# Nanobody design review: YdaS

The target is the DNA-binding transcriptional regulator YdaS (Cro superfamily) from Pseudomonadota.

Target sequence: MRLKEYLDTLPRGERKRLAQKLGVSLSYLCQMASGVAHISPLRSVQIEKATSGVVPRQHTRADWRELWPELSELDSGTPVTQVKEEP

Starting nanobody, numbered sequentially along the chain: QVQLQESGGGLVQPGGSLRLSCAASGFTVRFMTMGWFRQAPGKEREFVAASISYFGRTNYADSVKGRFTISTDNAKNTVYLQMNSLNSGDTAVYYCAADFLAPDITRSPSKYNYWGQGTQVTVSS

Here is the predicted structure of the unmutated complex.
Amino acid sequence: MRLKEYLDTLPRGERKRLAQKLGVSLSYLCQMASGVAHISPLRSVQIEKATSGVVPRQHTRADWRELWPELSELDSGTPVTQVKEEP
Amino acid sequence: QVQLQESGGGLVQPGGSLRLSCAASGFTVRFMTMGWFRQAPGKEREFVAASISYFGRTNYADSVKGRFTISTDNAKNTVYLQMNSLNSGDTAVYYCAADFLAPDITRSPSKYNYWGQGTQVTVSS
């Protein structure tokens, strides 16, 4: 699920609670969801954790394959946990 | 404001059937983890069943598998628990519970953020 879609599923008041959990303003959370604000690699992982994996880091950054090449290997169905061979 | 309201409890004979309902307001059932828990007198609250409609996930306690069915009516924003082949061990207060959307179901009552007030189910001997 994308971050904007996830925010639309939340009960009223829970967007603010998510923003507090991430250490950001509600306005900044909405800006990240709309694509106006940049989502750093660290914040991508924090969002994934705070949403219990419903919004995976791959859905918050276009360059995720360069940052986390091991996630491409998991998508190929190989249970690989090694970090070598990334270009 | 989030509210969960159970209904459909009552007195039933052994071997009988009962259908519990949980009407939700303040959120959309399709996008939540919805669960049923029960508590018999003098016992701790135990997991019965849960579903995540968005991901098509269901999970049942071993003691109710094949007898109980959880289902949702997204148009009515309501969750059901169909209980068949009831026995005296099923006598308890049944609680509807909800938690935020997740990819997997948790059985821990401490993980659920929203609770109904409960409905009594009594299986007479």

All structures and binding effects described here are predicted by computation, and none has been measured in a laboratory.

## 1. Tyrosine 114 to tryptophan

Mutating the binder's tyrosine 114 to tryptophan, in CDR3, gives a mutant that ranks far better than the starting sequence. Tyr114 hydrogen-bonds to target Glu14, whereas Trp114 lies against both Glu14 and target Pro11. Covering the proline with a broad ring appears to be worth more than the hydrogen bond. This mutant becomes the parent sequence.

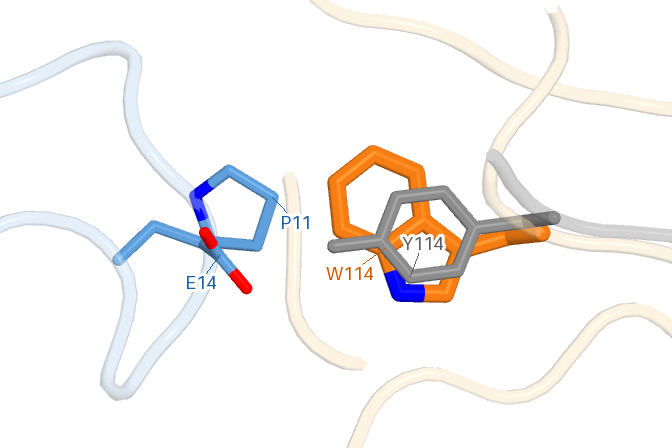
Tyrosine 114 (gray) to tryptophan (orange), with target Pro11 and Glu14 in blue. Dashes in these pictures mark polar contacts in a single prediction; the text goes by what most predictions agree on, which may be fewer bonds.

## 2. Phenylalanine 27 to leucine, methionine 32 to asparagine

Two CDR1 mutations, phenylalanine 27 to leucine and methionine 32 to asparagine, together rank far worse. Both original side chains rest on target Pro11, and the mutant cannot be placed reliably on the target. A smaller, more polar surface may suit the proline poorly, though the two effects cannot be separated. Neither mutation is kept.

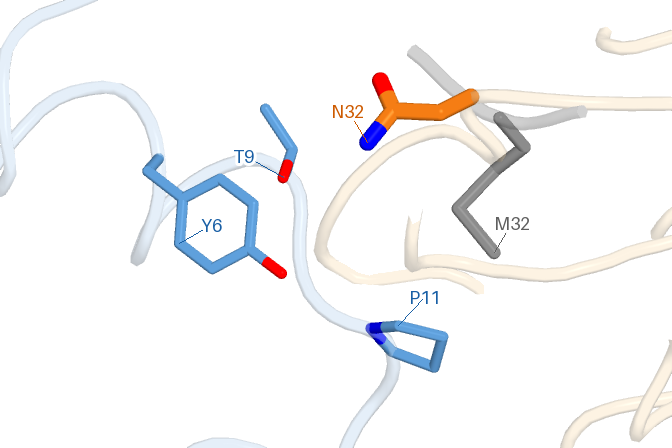
Methionine 32 to asparagine, overlaid on the parent's pose, with target Tyr6, Thr9 and Pro11.

## 3. Phenylalanine 100 to tryptophan

With phenylalanine 100 changed to tryptophan in CDR3, the design ranks worse, and the parent sequence stands. Phe100 contacts target Leu10, Pro11 and Glu14. Trp100 leaves Pro11, reaches Arg17, Leu18 and Lys21 on the target helix, and adds a hydrogen bond to Glu14. Losing the proline may offset these gains, but the contacts do not clearly explain the result.

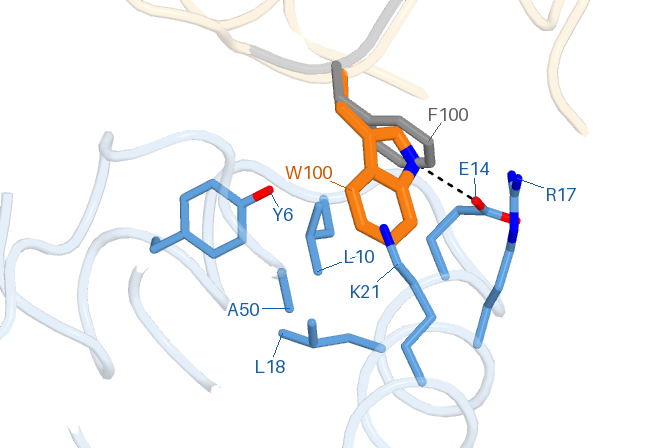
Phenylalanine 100 to tryptophan, with target Leu10, Glu14, Arg17, Leu18 and Lys21.

## 4. Phenylalanine 100 to leucine, leucine 101 to threonine

Pairing phenylalanine 100 to leucine with leucine 101 to threonine ranks far worse, so both are dropped. In the parent sequence, Phe100 covers target Leu10, Pro11 and Glu14, while Leu101 meets target Met1 and Val54. No dependable binding mode emerges for the mutant. Reduced hydrophobic bulk in CDR3 is a plausible cause, but this pair cannot show which position matters.

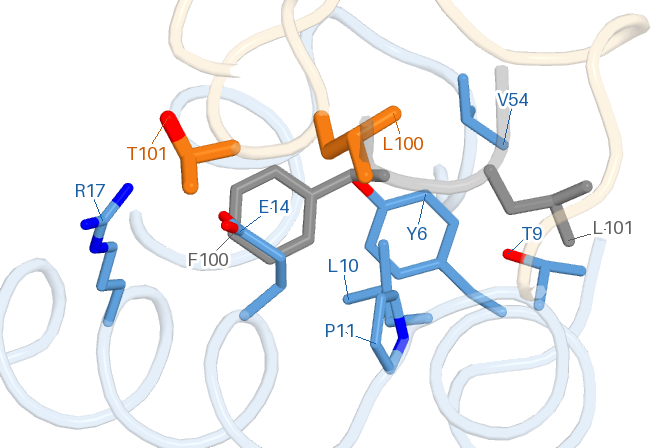
Phenylalanine 100 to leucine and leucine 101 to threonine, with target Leu10, Pro11, Glu14 and Val54.

## 5. Phenylalanine 100 to glycine

The phenylalanine 100 to glycine mutant ranks far worse and is discarded. Gly100 only grazes target Glu14 and Arg17, and the binder shifts. Binder Thr28 gains packing and a backbone hydrogen bond with target Thr9. Target Met1 trades binder Tyr54 and Leu101 for Phe31, and binder Phe55 leaves target Val54. A side chain at position 100 seems to hold the wider interface in register.

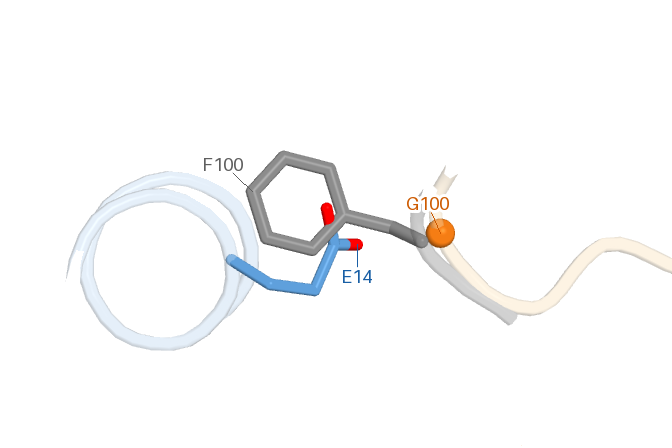
Phenylalanine 100 to glycine near target Glu14, with the parent overlaid on the new pose.

## 6. Phenylalanine 55 to leucine

In CDR2, phenylalanine 55 to leucine ranks worse. Phe55 leans on target Val54, while Leu55 finds no lasting partner, perhaps because it lacks the ring's reach. Elsewhere, binder Gly26 gains a backbone hydrogen bond with target Arg12, and binder Val2 loses target Pro11. The parent sequence keeps Phe55.

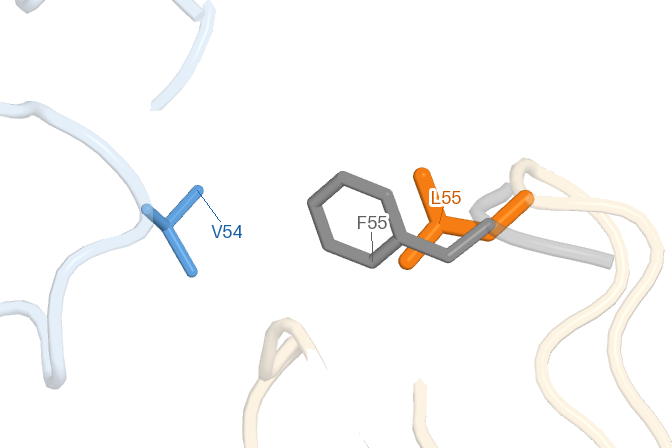
Phenylalanine 55 to leucine, with target Val54.

## 7. Tryptophan 114 to methionine

Changing tryptophan 114 to methionine ranks far worse. The parent's indole covers target Pro11 and Glu14, and without it the binder's placement becomes uncertain. Methionine is also hydrophobic, so the site probably depends on a flat, rigid face that a flexible chain cannot offer. Trp114 stays.

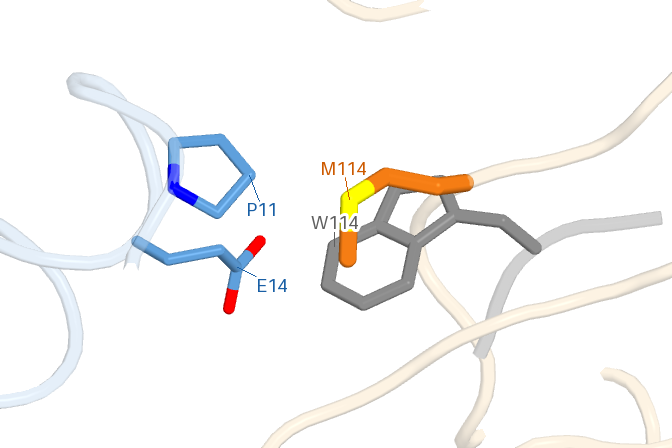
Tryptophan 114 to methionine, with target Pro11 and Glu14.

## 8. Phenylalanine 31 to tyrosine, leucine 101 to valine

A mutant carrying phenylalanine 31 to tyrosine and leucine 101 to valine ranks worse and is set aside. Tyr31, in CDR1, keeps the contact with target Thr9. Val101 retains target Met1 and Val54 and adds Tyr6. Binder Tyr54 gains target Glu5, but binder Phe55 loses target Val54. That loss echoes mutant 6 and may contribute, although it cannot be traced to either mutation.

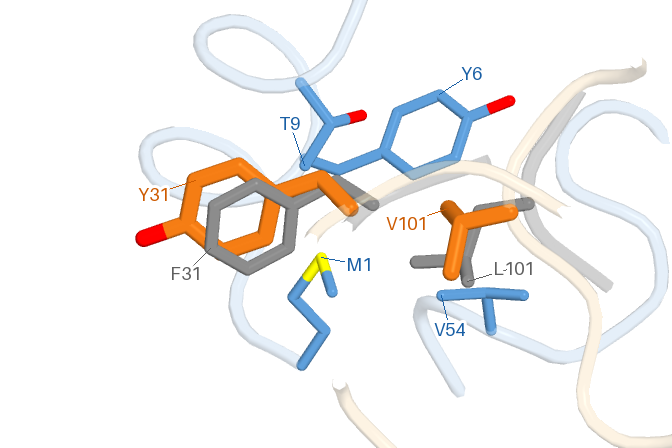
Leucine 101 to valine and phenylalanine 31 to tyrosine, with target Met1, Tyr6, Thr9 and Val54.

## 9. Proline 103 to threonine, tryptophan 114 to proline

Combining proline 103 to threonine with tryptophan 114 to proline ranks far worse, leaving the parent sequence unchanged. The parent's Pro103, in CDR3, sits on target Ser52, and its Trp114 on target Pro11 and Glu14. The mutant yields no credible complex. Mutant 7 suggests that removing the indole could be enough, but Thr103 may also play a part.

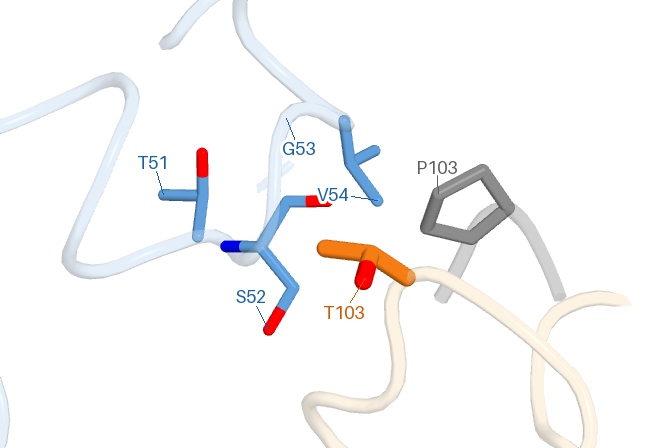
Proline 103 to threonine, overlaid on the parent's pose, with target Thr51, Ser52, Gly53 and Val54.

## 10. Phenylalanine 100 to serine

Phenylalanine 100 to serine ranks far worse and is not retained. Where the phenyl ring lies across target Leu10, Pro11 and Glu14, the serine mutant has no trustworthy arrangement to inspect. A short, polar side chain presumably leaves the leucine and proline uncovered, much as glycine does.

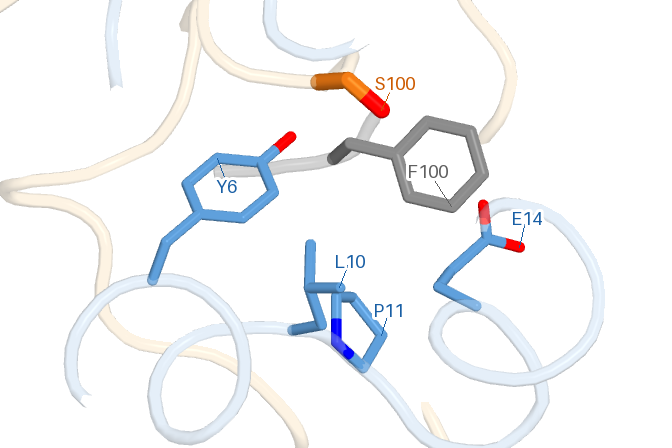
Phenylalanine 100 to serine, with target Tyr6, Leu10, Pro11 and Glu14.

## 11. Phenylalanine 100 to leucine

On its own, phenylalanine 100 to leucine ranks about level with the parent sequence, which keeps Phe100. Leu100 holds target Leu10 and Pro11 while giving up Glu14, suggesting that nonpolar bulk matters more here than aromaticity. The large drop in mutant 4 therefore points to Thr101, either alone or in combination with Leu100.

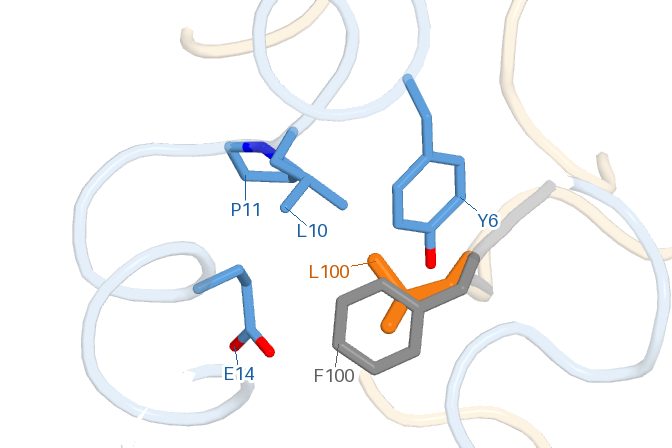
Phenylalanine 100 to leucine, with target Tyr6, Leu10, Pro11 and Glu14.

## 12. Phenylalanine 27 to methionine

The CDR1 mutation phenylalanine 27 to methionine ranks better and enters the parent sequence. Both side chains contact target Pro11. Binder Gly26 gains a backbone hydrogen bond with target Arg12, while binder Val2 loses the proline. Flexible methionine may let the loop settle more comfortably. The same exchange of contacts accompanies a worse rank in mutant 6, however, so the hydrogen bond alone does not explain the gain.

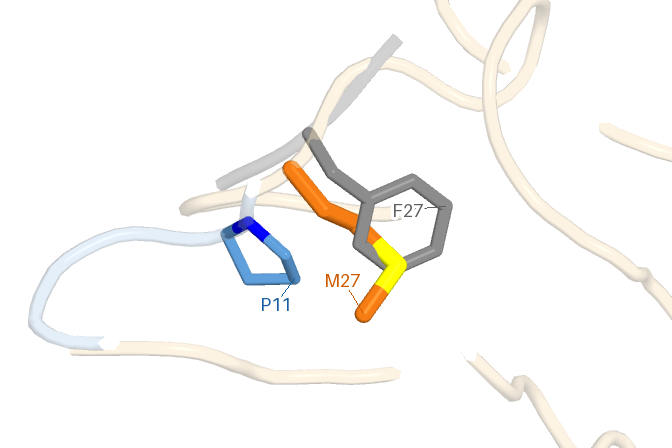
Phenylalanine 27 to methionine, with target Pro11.

## 13. Phenylalanine 100 to tryptophan, proline 103 to tryptophan

Together, phenylalanine 100 to tryptophan and proline 103 to tryptophan rank better, and both are carried forward. As in mutant 3, Trp100 trades target Pro11 for Arg17, Leu18 and Lys21 and hydrogen-bonds to Glu14. Where Pro103 simply rests on target Ser52, Trp103 makes a backbone-to-backbone hydrogen bond with it, lies against target Gly53, Pro79 and Gln82, and hydrogen-bonds to Gln82. The backbone of binder Leu101 gains a hydrogen bond to target Tyr6, binder Val2 returns to target Pro11, and binder Gly26 releases target Arg12.

Replacing proline frees a backbone NH, and the indole reaches new surface. Since Trp100 alone ranks worse on an earlier parent, the gain may come from Trp103 or from the pairing, but no mutant tests Trp103 by itself.

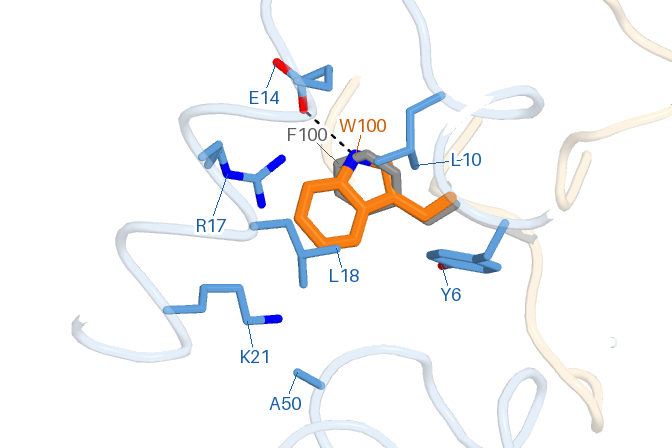
Phenylalanine 100 to tryptophan, with the parent overlaid on the new pose, beside target Leu10, Glu14, Arg17, Leu18 and Lys21.

## 14. Alanine 102 to tyrosine

Mutating alanine 102 to tyrosine in CDR3 ranks worse, so alanine remains. Ala102 only brushes target Thr51, Ser52 and Val54, whereas Tyr102 presses against Ser52. A large ring may be awkward beside this target loop, though the contacts show no obvious penalty.

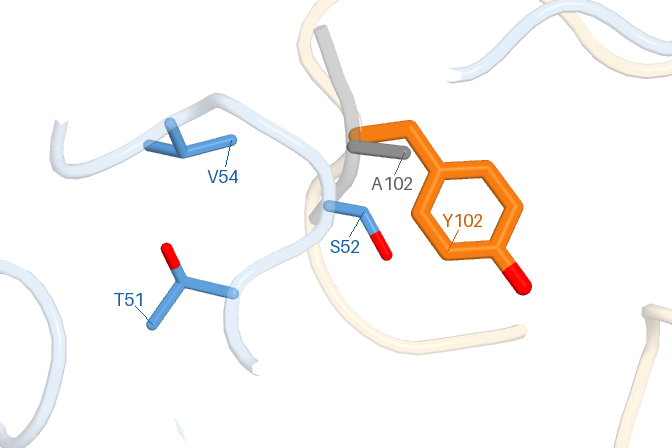
Alanine 102 to tyrosine, with target Thr51, Ser52 and Val54.

## 15. Tryptophan 100 to histidine, tryptophan 103 to leucine

With tryptophan 100 to histidine and tryptophan 103 to leucine, the mutant ranks far worse, and both tryptophans stay. His100 keeps a hydrogen bond to target Glu14 but none of the packing. Leu103 touches target Gly53 and Val54, losing Ser52, Pro79 and Gln82. The binder moves, and its Leu101 backbone no longer bonds to target Tyr6. The smaller side chains probably cover too little surface, with the share of each unknown.

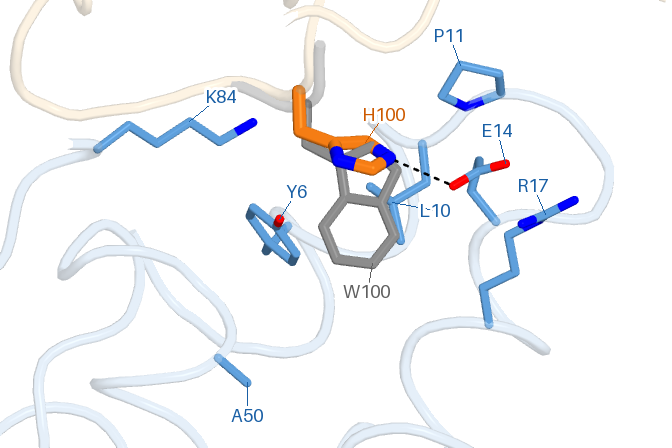
Tryptophan 100 to histidine, with target Tyr6, Leu10, Pro11, Glu14 and Arg17.

## 16. Asparagine 113 to serine

Asparagine 113 to serine, in CDR3, ranks essentially the same, and the parent sequence is retained. Asn113 skims target Glu14 and Arg17, while Ser113 hydrogen-bonds to Arg17. A bond at the rim of the interface may gain little over the bonds both partners can make with water.

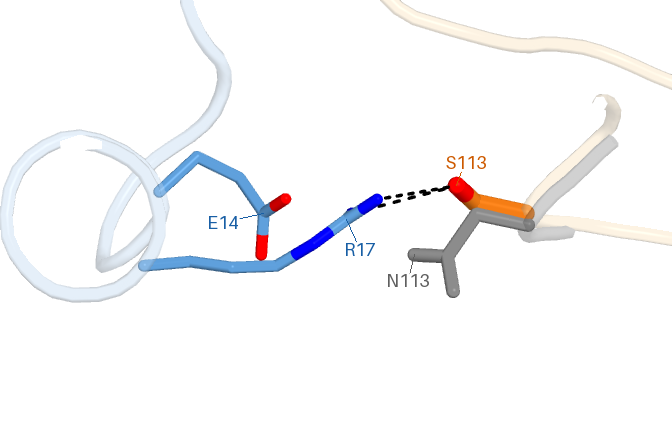
Asparagine 113 to serine, with target Glu14 and Arg17.

## The resulting design

Mutant 13 is the best overall, carrying Met27, Trp100, Trp103 and Trp114. It ranks far better than the starting nanobody, and its interface is predicted with confidence.

Final sequence: QVQLQESGGGLVQPGGSLRLSCAASGMTVRFMTMGWFRQAPGKEREFVAASISYFGRTNYADSVKGRFTISTDNAKNTVYLQMNSLNSGDTAVYYCAADWLAWDITRSPSKYNWWGQGTQVTVSS

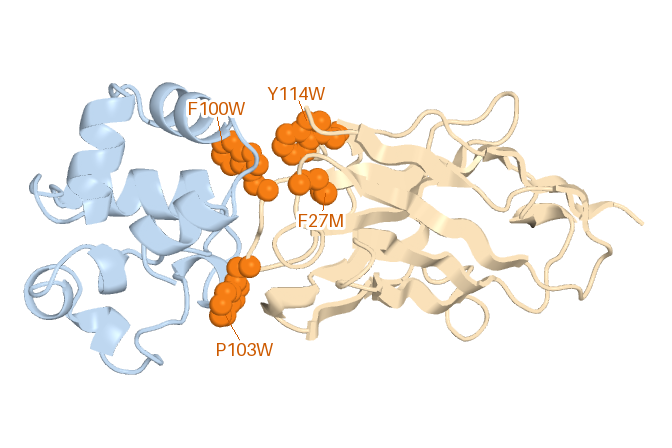
The final complex, with the target pale blue, the binder pale orange and the mutated side chains as orange spheres.

## What YdaS wants from a binder

The predictions favor hydrophobic cover around target Leu10, Pro11 and Glu14. The clearest preference is tryptophan at binder position 114, where tyrosine and methionine both rank far below it. Position 100 needs nonpolar bulk: phenylalanine and leucine are comparable, and tryptophan features in an improvement only alongside Trp103. That pair extends the modelled interface to target Arg17, Leu18 and Lys21 and to Pro79 and Gln82. In CDR1, methionine is preferred to phenylalanine at position 27, while Phe31 and Met32, neither tested alone, cover target Thr9 and Pro11.

A second nonpolar patch, target Met1 and Val54, is met by binder Tyr54, Phe55 and Leu101. Here the predictions favor keeping the ring at position 55 and alanine over tyrosine at 102. They also lean toward leucine at 101, although that evidence comes from paired mutations.

They argue against glycine or serine at position 100, removing the indole at 114, and shrinking Trp100 and Trp103 together. An added hydrogen bond or a wider footprint does not by itself improve predicted binding, so new contacts are best sought while preserving the cover over both patches.